Scientist: What is the target?

Colleague: SdhE from Hyphomicrobiales, an assembly factor that helps attach FAD to succinate dehydrogenase.

Scientist: Here are the sequences.

Target: MTADNAPESPRTVRLKRLKYQSWHRGTKEMDLIFGHFANQEMENLTEEELQQFEALLEVLDTTAYNWICGVEKTPEEFNTPLFKRICSFKQLKGTVLRDDL

Starting minibinder: SPMEAAKEIAKQFPSLSTKELKKYLKIYYRLAKENEDDEEKHEAYAELAFQILRELNRRKEAAAQ

The predicted pose of the binder on its target:
Amino acid sequence: MTADNAPESPRTVRLKRLKYQSWHRGTKEMDLIFGHFANQEMENLTEEELQQFEALLEVLDTTAYNWICGVEKTPEEFNTPLFKRICSFKQLKGTVLRDDL
Amino acid sequence: SPMEAAKEIAKQFPSLSTKELKKYLKIYYRLAKENEDDEEKHEAYAELAFQILRELNRRKEAAAQ
């Protein structure tokens, strides 16, 4: 037994916390939007992108949802390329859900 | 694998009614939350729920045109 008793790295602890936060928002839509993004993308984020994601998770859910849906304009502070990737589920050209079944 | 099964199931979503999709969204979302400690199951159910959310959003956008 070598490494299985080692403490988790600070990055691993941080990513586990953020994944938990992403899935515990308060509505199924917000859980799915942030949580699925975290499942798929979070391990590959740069430090800058991770900081941007953390900042988004601190925003009130109703406010963030209104930005994502376009009901309110996203402040430029939050209107990053990362945020646009989170919103991109609306851009479904050539989607995983294919019609060629 | 559970993810491969999820992707195969998701191929049927465009042929389901909106009412059926809303029903399955609730089911797969709940299953994803109930299985957070089982990464394979969690990710598969989360994928199913997310693909339903995308399909419902696509239908909503199409209706608004």

Where is the site?

Colleague: On a mostly helical surface that includes the target's Trp23, Asp31, Leu32, His36 and Phe89, and along its C-terminal loop. The binder faces it mainly with its second and third helices. All structures and binding effects here come from prediction, not laboratory measurement.

Scientist: Is the L25M+E36I+F50K mutant predicted to lose affinity?

Colleague: Yes, a large loss is predicted, and no reliable binding pose emerges. Originally, binder Leu25 rests against target Lys28, binder Glu36 grazes target Trp23 and His24, and binder Phe50 lies against target His36 and Phe89. A charged lysine may suit that aromatic patch poorly, but the three mutations can't be separated.

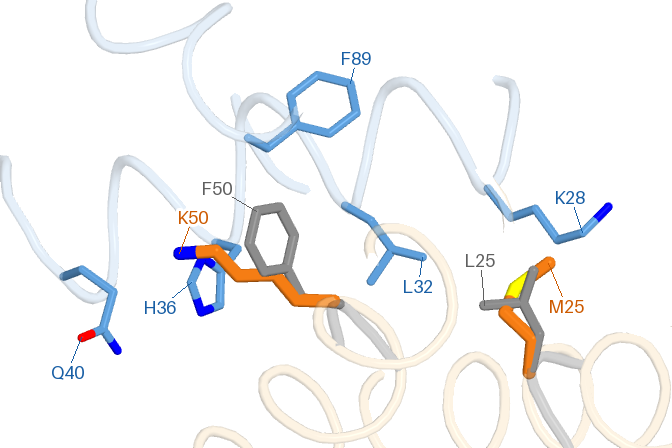
F50K and L25M, overlaid on the earlier pose near target Lys28, His36 and Phe89, with old side chains gray, new ones orange and target residues blue. Each close-up shows one of several predicted models, with close polar atoms joined by dashes; the description keeps to bonds found in a majority of the models.

Scientist: Would the binder be expected to bind better or worse after K11E?

Colleague: Worse, by the prediction. Binder Lys11 touches target Leu101, whereas the shorter glutamate finds no lasting partner, and may be unwelcome near the acidic tail. Binder His42 also loses its hydrogen bond to target Trp23. We keep the starting design.

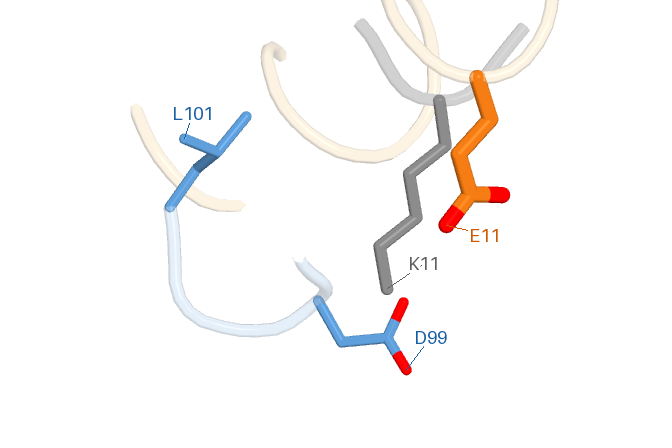
K11E beside target Asp99 and Leu101.

Scientist: Would E36M be expected to raise or lower binding?

Colleague: Raise it, most likely. Glu36, in a binder loop, only brushes target Trp23 and His24. Methionine settles against Trp23 as the pose shifts, and a flexible, nonpolar chain plausibly covers the indole ring better than a carboxylate. This becomes the parent sequence.

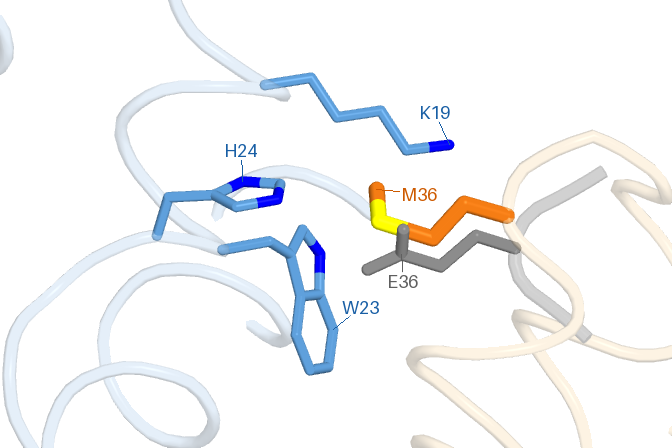
E36M with target Lys19, Trp23 and His24.

Scientist: Will A49E let the modelled binder engage the target more strongly?

Colleague: No, far less strongly in the prediction. Ala49, on the binder's third helix, sits against target Leu32. Glutamate instead hydrogen-bonds to target His36, and the binder moves, losing its Glu47 bond to His36 and its Phe50 contact with target Phe89. The spot seems too tight and greasy for it.

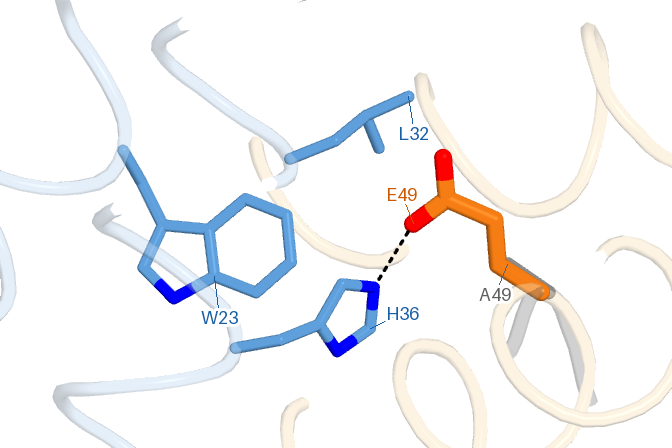
A49E near target Trp23, Leu32 and His36, with the old binder overlaid on the new pose.

Scientist: Does Y29L+E39Y+A46V cost predicted affinity?

Colleague: Yes, the computed loss is large. Leucine keeps binder Tyr29's contacts with target Lys28, Asp31 and Leu32, but cannot make its hydrogen bond to Asp31. Binder position 46 trades target Trp23 for His36, while position 39 stays marginal. The pose shifts, and binder His42 and Glu47 lose hydrogen bonds too. No single mutation can be blamed.

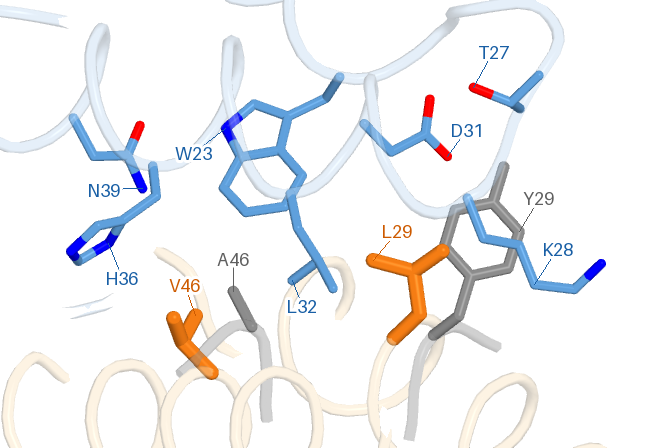
Y29L and A46V among target Trp23, Lys28, Asp31, Leu32 and His36.

Scientist: Is computed binding better or worse after E61D?

Colleague: Neither, it should be similar. Glu61, near the binder's end, leans on target Leu92, and the shorter aspartate just skims target Lys90. That peripheral contact seems dispensable. The parent sequence stays.

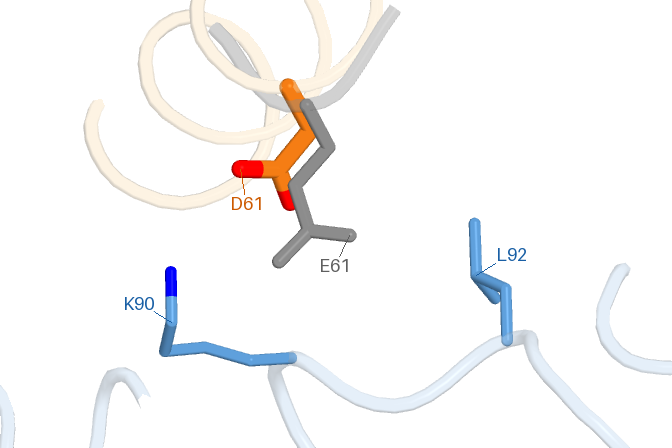
E61D beside target Lys90 and Leu92.

Scientist: Relative to the parent sequence, is R58Y predicted to raise or lower binding?

Colleague: It is expected to raise it. In the parent, binder Arg58 has no stable contact. Tyrosine lies against target Leu92 and Arg98, the pose adjusts, and binder Glu55 gains a salt bridge to Arg98. The ring probably gives that loop a broad surface while removing a like charge near Arg98. This mutant is the new parent.

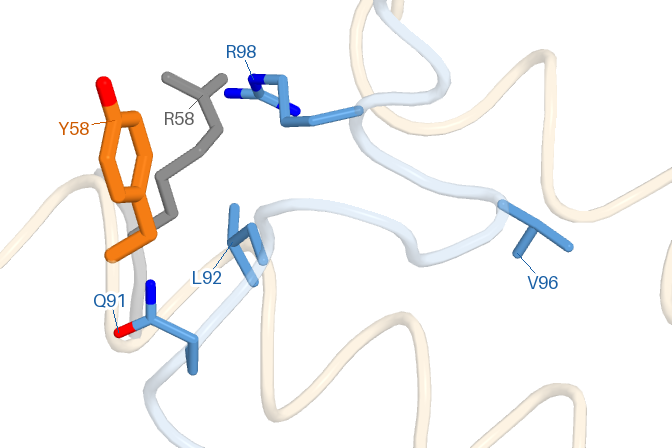
R58Y with target Leu92 and Arg98.

Scientist: Will F13W+Y29E+H42R strengthen the modelled engagement?

Colleague: No, predicted binding is far weaker, with no trustworthy pose. In the parent, binder Phe13 touches target Leu97, binder Tyr29 hydrogen-bonds to target Asp31, and binder His42 to target Trp23 and Asn39. Glutamate beside Asp31 could be repelled, though any of the three might contribute.

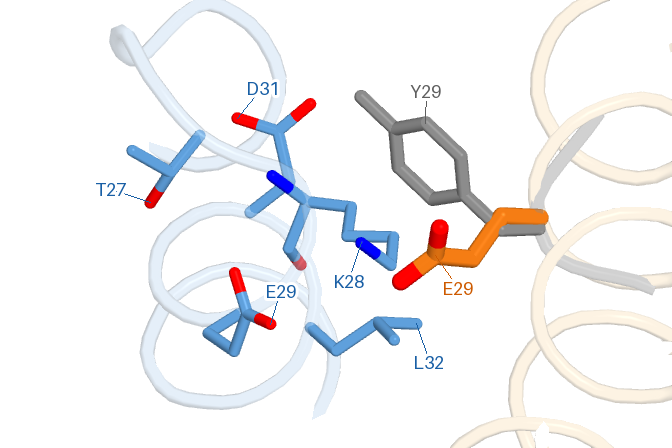
Y29E, overlaid on the earlier pose near target Lys28, Asp31 and Leu32.

Scientist: Is the F50Y mutant expected to lose affinity?

Colleague: No, predicted affinity is preserved. Tyrosine meets target His36 and Phe89 just as phenylalanine does, so the ring appears to be what counts. With no gain, the binder keeps Phe50.

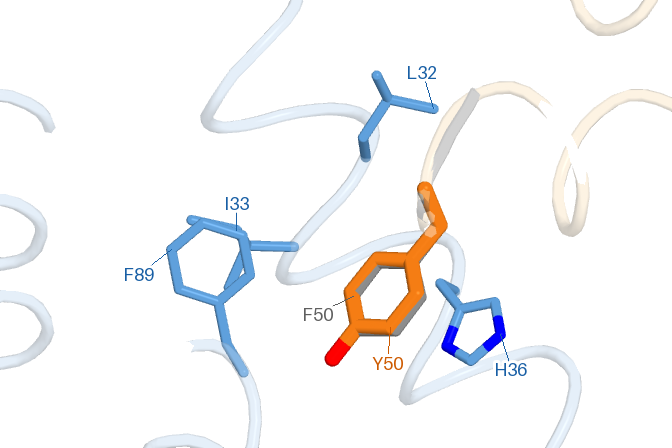
F50Y with target His36 and Phe89.

Scientist: Is it predicted to bind better or worse after E55I?

Colleague: Neither, the prediction is about level. The binder's salt bridge to target Arg98 disappears, and isoleucine finds no regular partner. Exposed ion pairs often add little, since water competes for both charges.

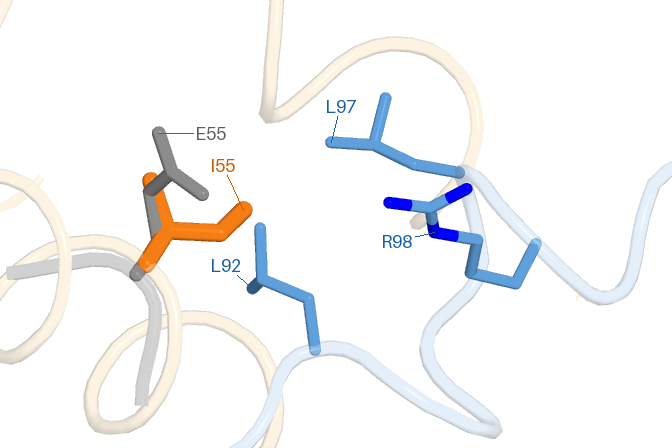
E55I near target Leu97 and Arg98.

Scientist: And would E55Q be expected to raise or lower binding?

Colleague: It would likely leave predicted binding unchanged. Glutamine also gives up the bridge and only grazes target Leu92. Together, these two mutants suggest the earlier predicted gain owes little to that bridge. Binder Glu55 remains.

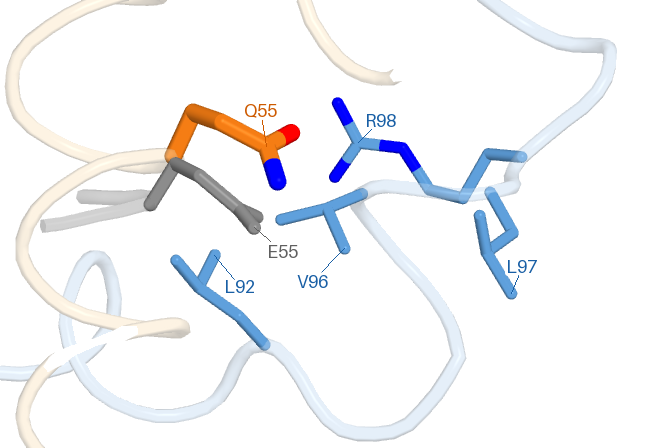
E55Q near target Leu92 and Arg98.

Scientist: Is H42N expected to make the binder hold on more strongly?

Colleague: No, less strongly, as modelled. His42, on the binder's third helix, hydrogen-bonds to target Trp23 and Asn39 and also presses against the tryptophan. Asparagine keeps only the Asn39 bond, which suggests the histidine ring's value lies with Trp23.

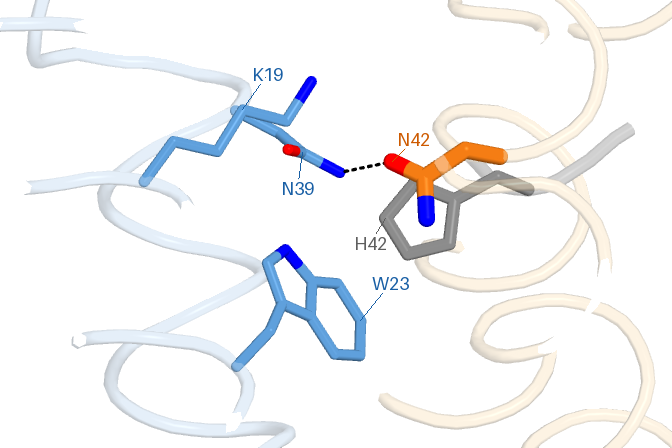
H42N with target Trp23 and Asn39.

Scientist: Does the K26D+A46G+N57M mutant lose computed affinity?

Colleague: No, it is predicted to gain affinity. Binder Lys26 has no steady partner, while aspartate forms a salt bridge with target Lys28. Methionine at binder position 57 keeps asparagine's contact with target Phe89 and adds Tyr65, a fitting pair for a nonpolar chain. Glycine at position 46 loosens alanine's contact with target Trp23. The credit can't be divided, and all three enter the parent sequence.

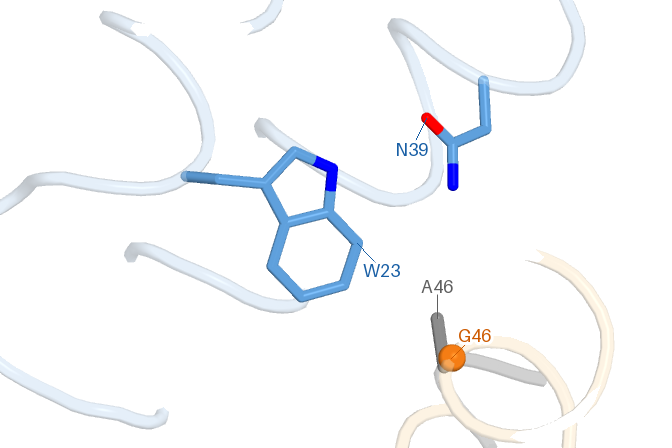
A46G near target Trp23 and Asn39.

Scientist: Better or worse after G46Y?

Colleague: Much worse, the prediction says. Binder Gly46 lightly touches target Trp23, Leu32 and His36. Tyrosine contacts Trp23, Asp31, Leu32 and Gly35 and hydrogen-bonds to Asp31, yet binder Ala32 and Lys33 lose their packing against Trp23. The bulky ring probably disrupts a close fit, so new contacts need not mean a better design.

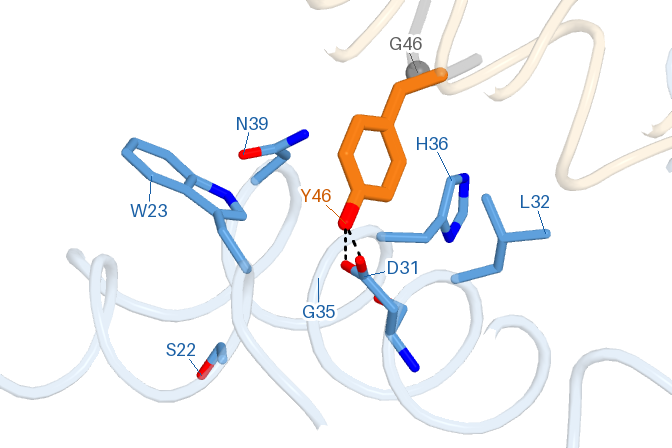
G46Y among target Trp23, Asp31, Leu32 and Gly35.

Scientist: Is L25Q+A32P+M57F predicted to raise or lower binding?

Colleague: It is expected to lower it. Binder Phe57 adds target Cys69 and Lys90 to methionine's partners, and binder Pro32 still touches target Trp23. But binder Gln25 gives up leucine's contact with target Lys28, and binder Tyr29 loses target Asp31 and Leu32. Proline may distort the second helix, although its effect isn't isolated.

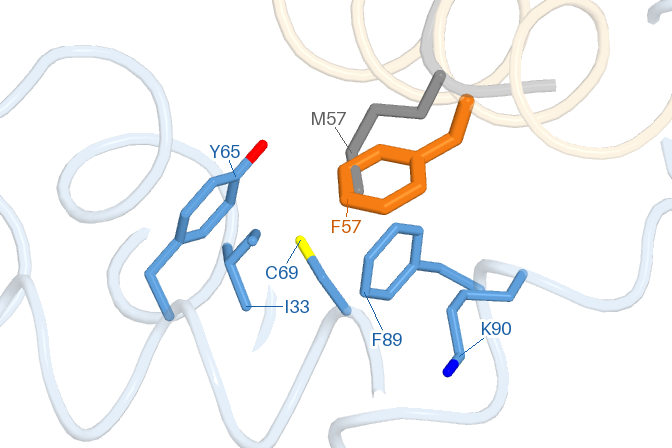
M57F with target Tyr65, Cys69, Phe89 and Lys90.

Scientist: Will K33G let the modelled binder engage more strongly?

Colleague: No, weaker binding is expected. Binder Lys33 lies along target Trp23 and His24, hydrogen-bonds to the Trp23 backbone and forms a salt bridge with target Asp31. Glycine does none of this, and may also loosen the helix.

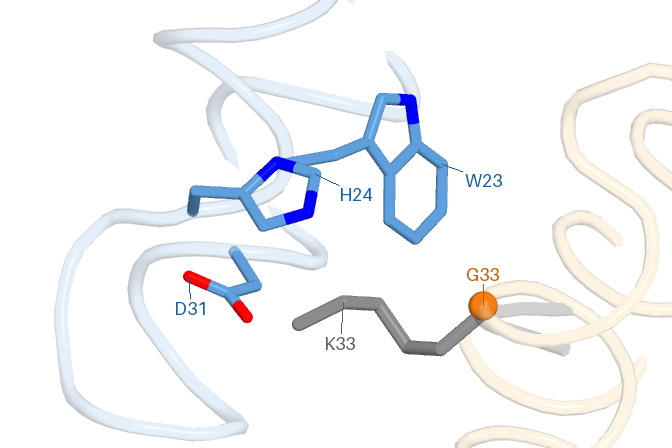
K33G with target Trp23, His24 and Asp31.

Scientist: Which design comes out best overall?

Colleague: The one carrying K26D+E36M+A46G+N57M+R58Y. It is predicted to bind far better than the starting design, with a confidently modelled interface.

Final sequence: SPMEAAKEIAKQFPSLSTKELKKYLDIYYRLAKENMDDEEKHEAYGELAFQILRELMYRKEAAAQ

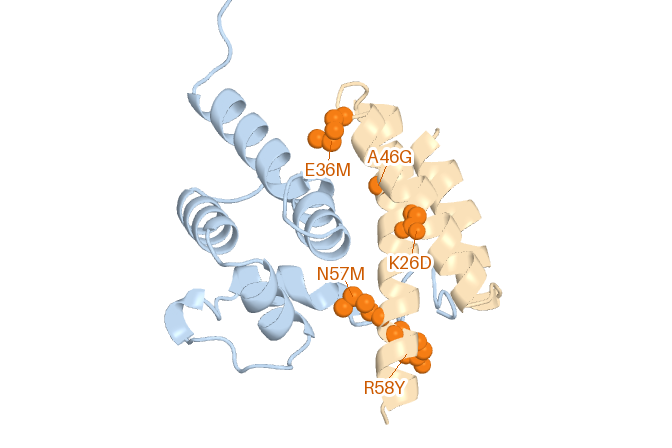
The final complex, with the target pale blue, the binder pale orange and side chains that differ from the start as orange spheres.

Scientist: So what does this target want from a binder?

Colleague: The predictions favor surrounding target Trp23 with the binder's nonpolar Met36, the ring of His42 and the long chain of Lys33. Lys33 and Tyr29 also give target Asp31 a positive charge and a hydroxyl, though Tyr29 is only ever changed alongside other residues.

On the binder's third helix, they favor small residues at 46 and 49, an aromatic ring at 50 facing target His36 and Phe89, and tyrosine at 58 against target Leu92. Binder Asp26 opposite target Lys28 and binder Met57 by target Tyr65 and Phe89 look suitable, but are supported only together with Gly46. Binder positions 55 and 61 tolerate the changes tried.

They argue against bulk at binder position 46, glutamate at 11 or 49, and trimming the side chains at 33 or 42.